# Designing a minibinder against a lecithin retinol acyltransferase family protein

The target is a lecithin retinol acyltransferase family protein from an unclassified Pseudoalteromonas.

Target sequence: MIGLIHQLDKFERKCVKPVIGSVVYCDLFSNLASHSGIYIGSNQIVHLNGKGQVEMVSPERFTAGTTASTIHVSCCGEKPVGSNIASNRAKKKLNTSRKYNLLFDNCHQFVAGCLTGDFDGNANNFLWILEMTMEEQINFNNWRPWRF

Starting binder: MLSIIEIFEGLLNIVENPDDKAFLKAFLKELRKYKIKDFSEDEIKDMLTRAVLESKKRMPGKDYSPEERGEIFAEVLIEVIKEQ

Modelled complex:
């Protein structure tokens, strides 16, 4: 159901600002290659970068080196949603290194670990799988743009 | 309709990590051996999901180079494509 509702809602997308613990993403190259992180407040996003490092970055740095001009924020209806617990887990992982592979050990699995507490062995390798975890953990049902 | 090869060539051009480059180069080298048609976005999502899950089953543990991971992922993806 998430997919159909999201498609219908795209034409009238209202901008939101993330709340603490929101999941955010941007497109890297195409709609099939995306990058995700956890918003922790104070205009900062925690993510696993392409060097396998967990770092805190601004929205500008989060989208740097991509074709993206928009960050998308986890919402339920028009309201941004997030998890304070996920924000805390993300912060606790700051400045650590993790095994990294573009497809097998990546940013989406890191975000799923923040949401669930299970950082190793989860199968959230793509955004469209991560969305199912988000539906369960933070009552997610759509993305809305953030004008940062 | 989208080209799987073009998508991953685009990713190769933007990744900076040498291990990601090695992974993508090996993956693309194997895929280019086949004539792969274009697919819809939904078809590609389904095939990639199935291929990643199957690839993980074939690579238990941590003793695979980026090149080996790329070759295996390509072989699995081709198998998934042929099952369509």
């Amino acid at each position: 159901m998430i997919g159909l509702i999201h498609q219908l809602d795209k034409f009238e997308r209202k901008c939101v600002k993330p709340v603490i613990g929101s999941v955010v993403y941007c497109d890297l190259f195409s709609n099939l290659a995306s990058h995700s992180g956890i918003y922790i407040g104070s205009n900062q996003i925690v993510h696993l970068n392409g060097k396998g490092q967990v770092e805190m970055v601004s929205p500008e740095r989060f989208t740097a080196g991509t074709t993206a001009s928009t960050i998308h924020v986890s919402c339920c209806g028009e309201k941004p949603v997030g998890s304070n617990i996920a924000s805390n887990r993300a912060k606790k992982k700051l400045n650590t290194s993790r095994k990294y592979n573009l497809l097998f050990d990546n940013c989406h699995q890191f975000v799923a670990g923040c949401l669930t507490g299970d950082f190793d062995g989860n199968a959230n390798n793509f955004l469209w799988i991560l969305e199912m975890t988000m539906e369960e953990q933070i009552n997610f049902n759509n993305w809305r743009p953030w004008r940062f | 309709m989208l080209s799987i090869i073009e998508i991953f060539e685009g990713l190769l051009n933007i990744v900076e990590n040498p291990d990601d480059k090695a992974f993508l180069k090996a993956f693309l080298k194997e895929l280019r051996k086949y004539k792969i048609k274009d697919f819809s976005e939904d078809e590609i999502k389904d095939m990639l999901t199935r291929a990643v899950l199957e690839s993980k089953k074939r690579m238990p543990g941590k003793d695979y180079s980026p090149e080996e991971r790329g070759e295996i992922f390509a072989e699995v993806l081709i198998e998934v494509i042929k099952e369509q």

All structures, and the effect of every sequence change, are computed predictions rather than measurements.

## Variant 1

What happens with asparagine in place of both Ile14 and Ser55?

Prediction: The variant ranks far lower than the starting binder. In helix 1, Ile14 rests against the target's Leu28 and Phe29, whereas polar asparagine only grazes Phe29. Position 55 still meets target Phe104, but binder Lys56 and Met59 lose it. Reduced hydrophobic contact is a plausible cause.

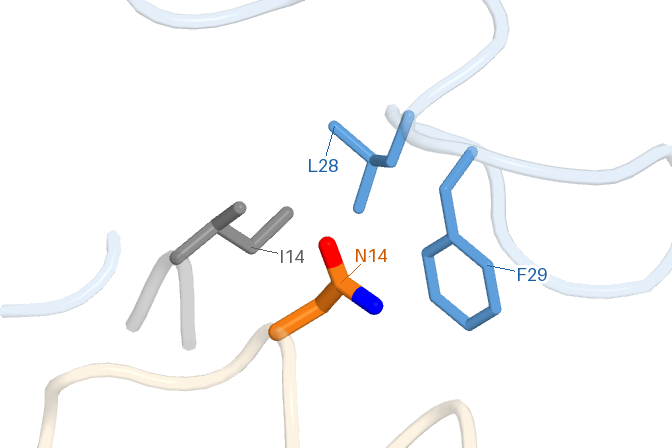
Asparagine in place of Ile14, near target Leu28 and Phe29, with the old side chain gray, the new one orange and target residues blue. The close-ups each come from a single predicted structure, whose polar contacts are dashed; a bond that most other predictions lack is treated as absent in the text.

## Variant 2

How does the binder fare with glutamate in place of Asp20, proline in place of Lys45 and arginine in place of Lys62?

Prediction: It ranks much worse, and no reliable bound arrangement emerges. In the parent sequence, Asp20 hydrogen-bonds to the target's Leu102 backbone, Lys45 lies against target Leu32 and Trp128, and Lys62 hardly participates. Proline may disrupt helix 3, though its effect is not isolated.

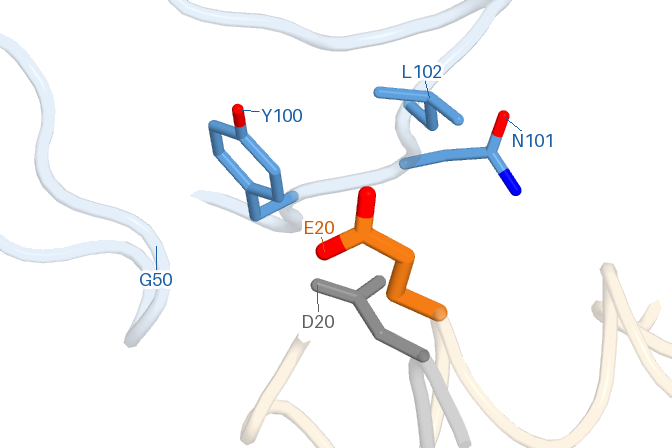
Glutamate in place of Asp20, near target Tyr100, Asn101 and Leu102.

## Variant 3

What follows from tyrosine in place of Leu11 and valine in place of Ile44?

Prediction: The binder is predicted to bind more tightly, and this becomes the parent sequence. Leu11 reaches only target Ala33, while the larger ring also meets Phe29 and Leu102, probably filling hydrophobic space beside helix 1. Position 44 retains its contact with target Leu32. The gain belongs to the pair.

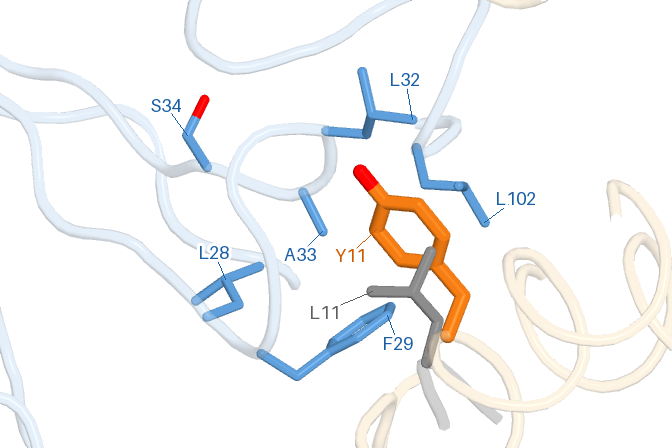
Tyrosine in place of Leu11, among target Phe29, Ala33 and Leu102.

## Variant 4

What is the effect of glutamine in place of Phe23, threonine in place of Val52 and methionine in place of Arg69?

Prediction: This variant ranks higher, and all three replacements carry forward. In helix 2, Gln23 gives up target Leu102 and Phe104, keeps Leu103 and hydrogen-bonds to Asn101. In helix 3, Thr52 trades target Phe104 and Phe126 for Ile129 and a hydrogen bond to Asn125. In helix 4, Met69 loses a salt bridge to target Asp105 but keeps Phe104 and adds Asn101. Polar partners for the target's asparagines may explain the gain.

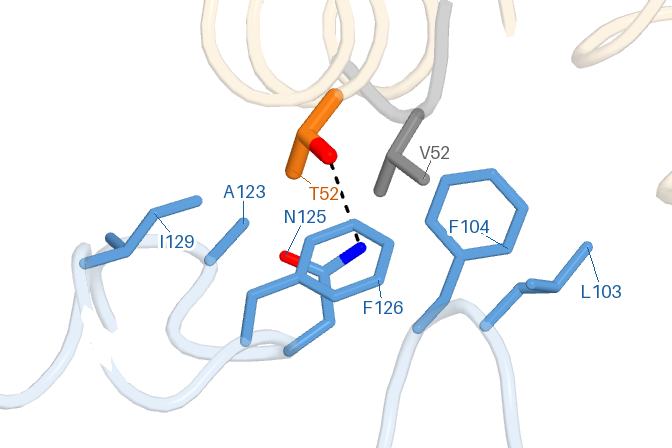
Threonine in place of Val52, near target Phe104, Asn125, Phe126 and Ile129.

## Variant 5

How do isoleucine in place of Leu2 and phenylalanine in place of Lys45 affect the design?

Prediction: Much weaker binding is predicted. Both positions still touch target Leu32, and Phe45 keeps its contact and backbone hydrogen bond with target Trp128 while adding the target's Ile2. These contacts do not explain the drop.

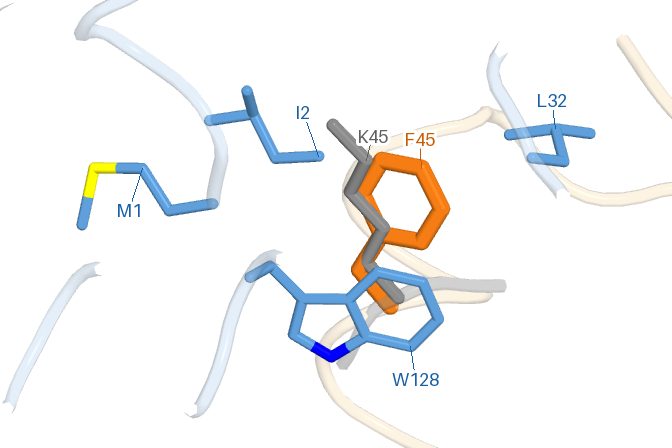
Phenylalanine in place of Lys45, near target Ile2, Leu32 and Trp128.

## Variant 6

What comes of methionine in place of Leu2 and aspartate in place of Asn17?

Prediction: The design falls far lower in rank. Met2 preserves the contact with target Leu32, but Asp17 loses the loop's hydrogen bond to the target's Gly50 backbone. Asparagine's side chain can donate a hydrogen bond and aspartate's normally cannot, which may matter here.

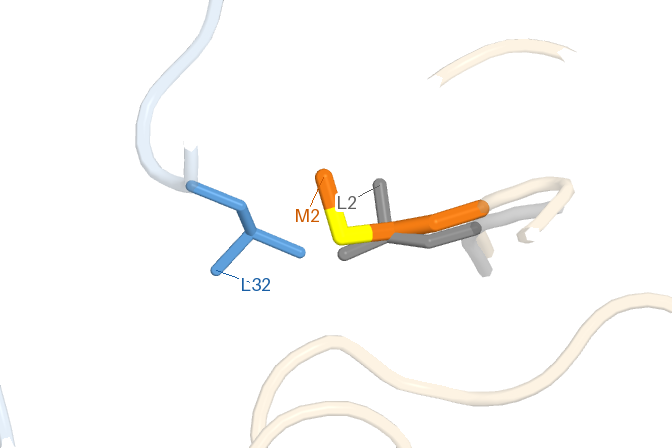
Methionine in place of Leu2, beside target Leu32.

## Variant 7

What about histidine in place of Ile7 and glutamate in place of Asn17?

Prediction: This pair ranks far worse than the parent sequence. His7 keeps target Leu32 and adds Phe29, bringing a polar ring to a hydrophobic patch. Glu17 lies against target Lys51 instead of bonding to Gly50, and binder Phe8 loses target Phe126. Either replacement could be responsible.

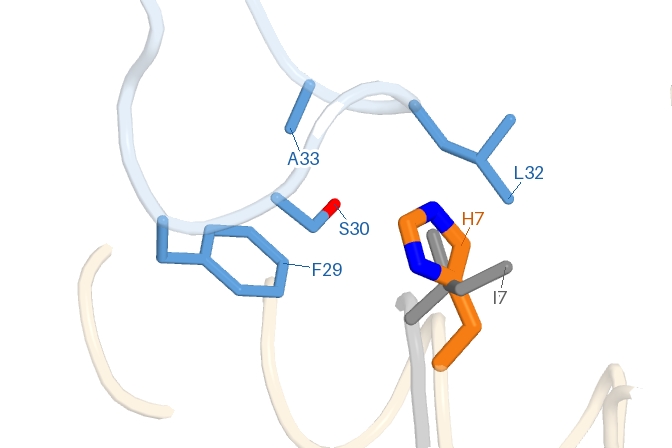
Histidine in place of Ile7, near target Phe29 and Leu32.

## Variant 8

How does the design respond to glutamine in place of Leu2, arginine in place of Glu41 and methionine in place of Lys62?

Prediction: It is expected to bind far more weakly. Gln2 and Arg41 still meet target Leu32, Arg41 adds a bond to the backbone of target Asn31, and Met62 reaches target Phe104. Binder Met69 loses target Asn101, but the contacts offer no clear explanation.

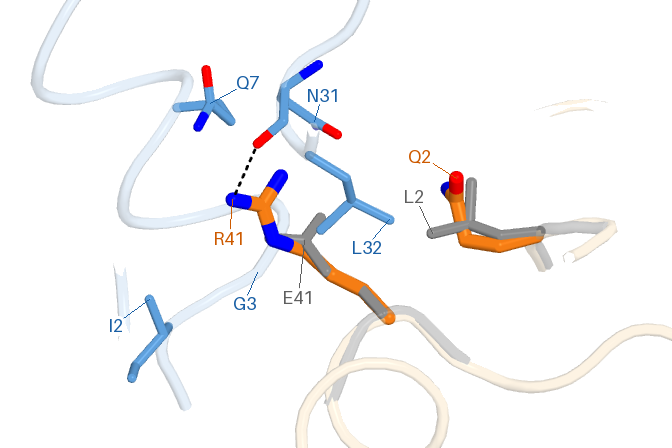
Arginine in place of Glu41 and glutamine in place of Leu2, near target Asn31 and Leu32.

## Variant 9

What results from phenylalanine in place of Asp20 and glutamate in place of Lys45?

Prediction: The variant ranks much lower. Phe20 keeps target Tyr100 and gains Phe104, but forfeits the hydrogen bond to the Leu102 backbone, and binder Gln23 loses its bond to target Asn101. Glu45 retains lysine's contacts with the opposite charge. Both the lost bonds and the charge reversal may contribute.

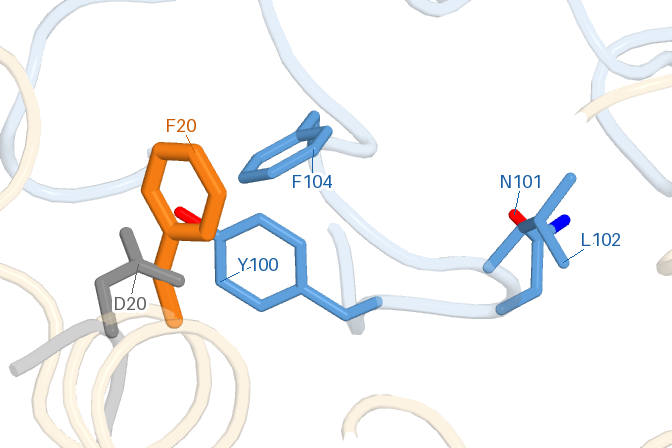
Phenylalanine in place of Asp20, near target Tyr100, Leu102 and Phe104.

## Variant 10

Where do glutamine in place of Phe8 and tyrosine in place of Leu48 leave the binder?

Prediction: It ranks far worse. Phe8 touches target Phe126, whereas Gln8 finds no lasting partner. Tyr48 stays against target Phe126 and Trp128, but binder Leu2 and Glu41 lose target Leu32, and binder Ile14 loses target Leu28. Removing one ring and adding another may unsettle the fit.

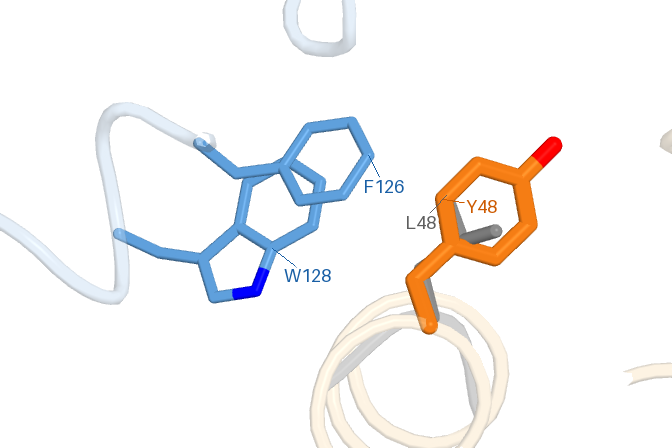
Tyrosine in place of Leu48, beside target Phe126 and Trp128.

## Variant 11

What happens with valine in place of Ile7, tryptophan in place of Phe8 and phenylalanine in place of Tyr11?

Prediction: Modelled binding is much weaker. Val7 only brushes target Leu32, Trp8 adds target Leu103, and Phe11 loses target Phe29. Binder Asp20 also loses its bond to the target's Leu102 backbone. The altered rings may shift helix 1, despite being chemically similar to the old ones.

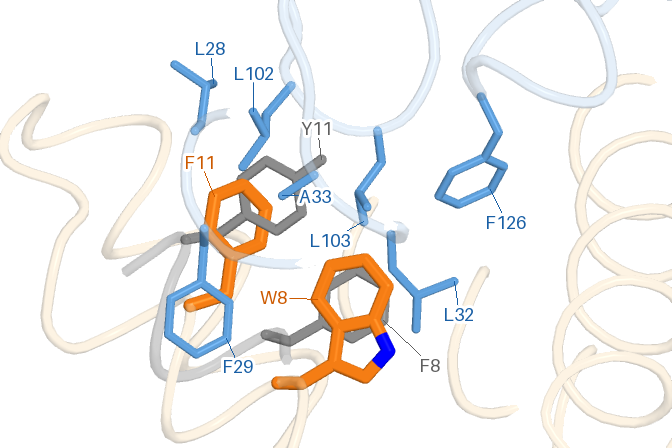
Phenylalanine in place of Tyr11 and tryptophan in place of Phe8, near target Phe29, Leu102, Leu103 and Phe126.

## Variant 12

What is the effect of tryptophan in place of Lys45 and tyrosine in place of Thr49?

Prediction: The variant ranks far lower, and its position on the target is uncertain. In the parent sequence, both residues hydrogen-bond with target Trp128, and Thr49 touches target Ile129. Large rings on successive turns of helix 3 may crowd this surface.

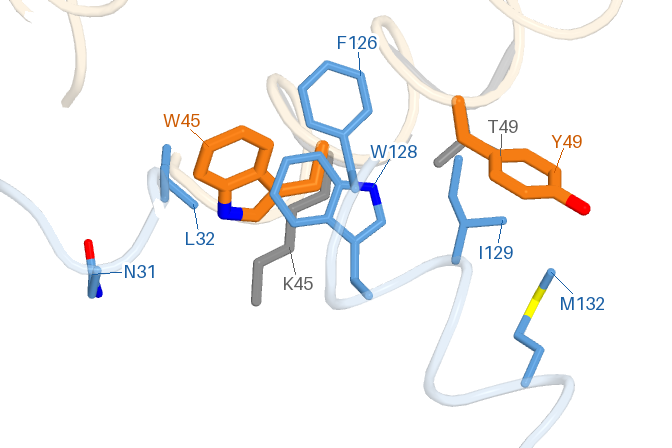
Tryptophan in place of Lys45 and tyrosine in place of Thr49, laid onto the parent's pose near target Leu32, Trp128 and Ile129.

## Variant 13

How does the binder fare with alanine in place of Val15 and valine in place of Ala26?

Prediction: It ranks better and becomes the parent sequence. Loop position 15 skims target Leu102 before and after, and position 26 in helix 2 has no persistent target contact. Binder Asp20 gains target Asn101, and binder Leu24 shifts from target Leu102 to Leu103, suggesting an indirect effect.

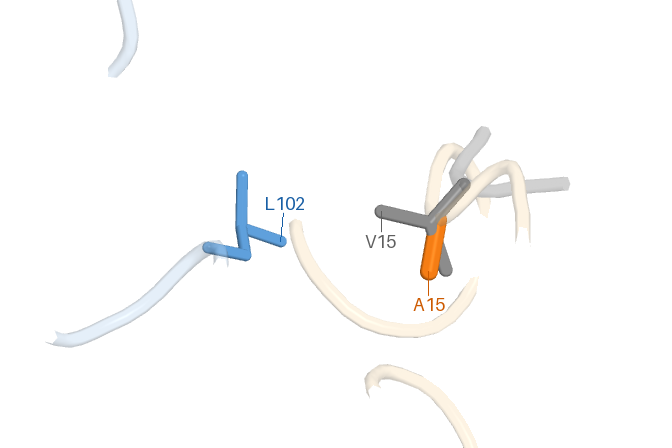
Alanine in place of Val15, near target Leu102.

## Variant 14

What follows from valine in place of Ile7 and aspartate in place of Asn13?

Prediction: The ranking is about the same, so the parent sequence stays. The smaller Val7 still reaches target Leu32, although binder Glu41 loses that contact. Position 13 makes no steady target contact with either side chain.

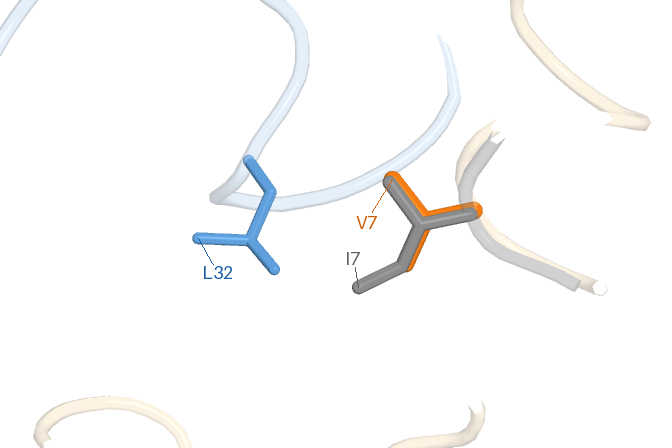
Valine in place of Ile7, beside target Leu32.

## Variant 15

What comes of valine in place of Ile7, lysine in place of Glu79 and isoleucine in place of Val80?

Prediction: Predicted binding is essentially unchanged, and the parent sequence is kept. Val7 holds target Leu32, and both helix 4 positions remain off the interface. Binder Phe8 loses target Phe126 at no apparent cost. Valine seems tolerated at position 7, which points to the aromatic replacements in variant 11 as the likelier cause of that drop.

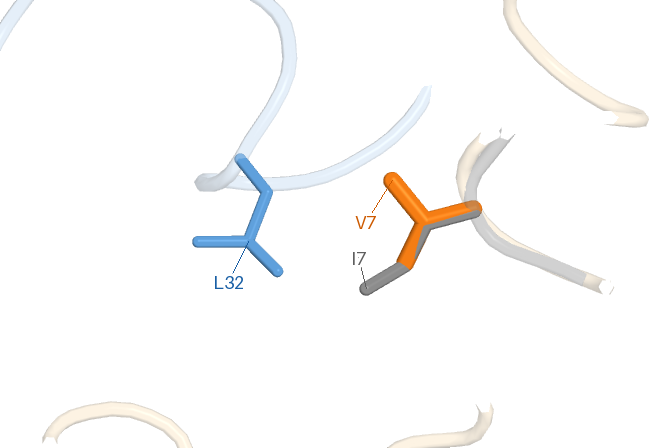
Valine in place of Ile7, next to target Leu32.

## Variant 16

What about leucine in place of Ala15 and isoleucine in place of Asn17?

Prediction: The design ranks much worse. Leu15 meets target Leu102 more fully, and Ile17 lies against target Gly50, Lys51 and Tyr100. However, the Gly50 hydrogen bond disappears, as does binder Tyr11's bond to the target's Leu32 backbone. Added hydrophobic contact apparently does not compensate.

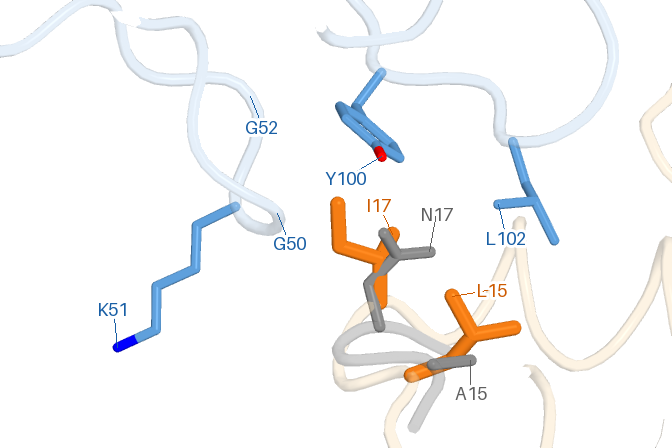
Isoleucine in place of Asn17 and leucine in place of Ala15, near target Gly50, Lys51, Tyr100 and Leu102.

## The resulting design

Variant 13 is the best overall, combining its replacements with those of variants 3 and 4. It ranks far higher than the starting binder, and its interface is predicted with confidence.

Final binder: MLSIIEIFEGYLNIAENPDDKAQLKVFLKELRKYKIKDFSEDEVKDMLTRATLESKKRMPGKDYSPEEMGEIFAEVLIEVIKEQ

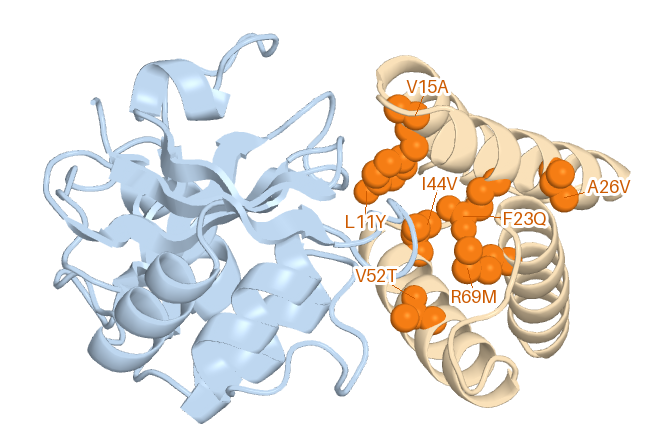
The final complex, with the target pale blue, the binder pale orange and side chains that differ from the start as orange spheres.

## What this target wants from a binder

The predictions favor hydrophobic cover for the target's exposed loops. Binder Leu2, isoleucine or valine at position 7, and Ile14 cover target Leu28, Phe29 and Leu32, while Tyr11 spans target Phe29, Ala33, Leu102 and Phe126. Binder Phe8 and Leu48 meet target Phe126, and binder Met59, Met69 and Phe73 gather around target Phe104.

They also favor well-placed polar side chains: binder Asn17 and Asp20 for the target's Gly50 and Leu102 backbones, and binder Glu41, Gln23, Thr52 and Thr49 for target Asn31, Asn101, Asn125 and Trp128, respectively. Binder Lys45 lies across target Leu32 and Trp128.

The predictions disfavor trading these hydrogen bonds for bulk, making position 8 or 14 polar, and putting proline or large rings into the target-facing side of helix 3. Every variant that replaces binder Leu2, Asn17, Asp20 or Lys45 ranks far lower. Because replacements always come in groups, however, each single-position preference remains an inference.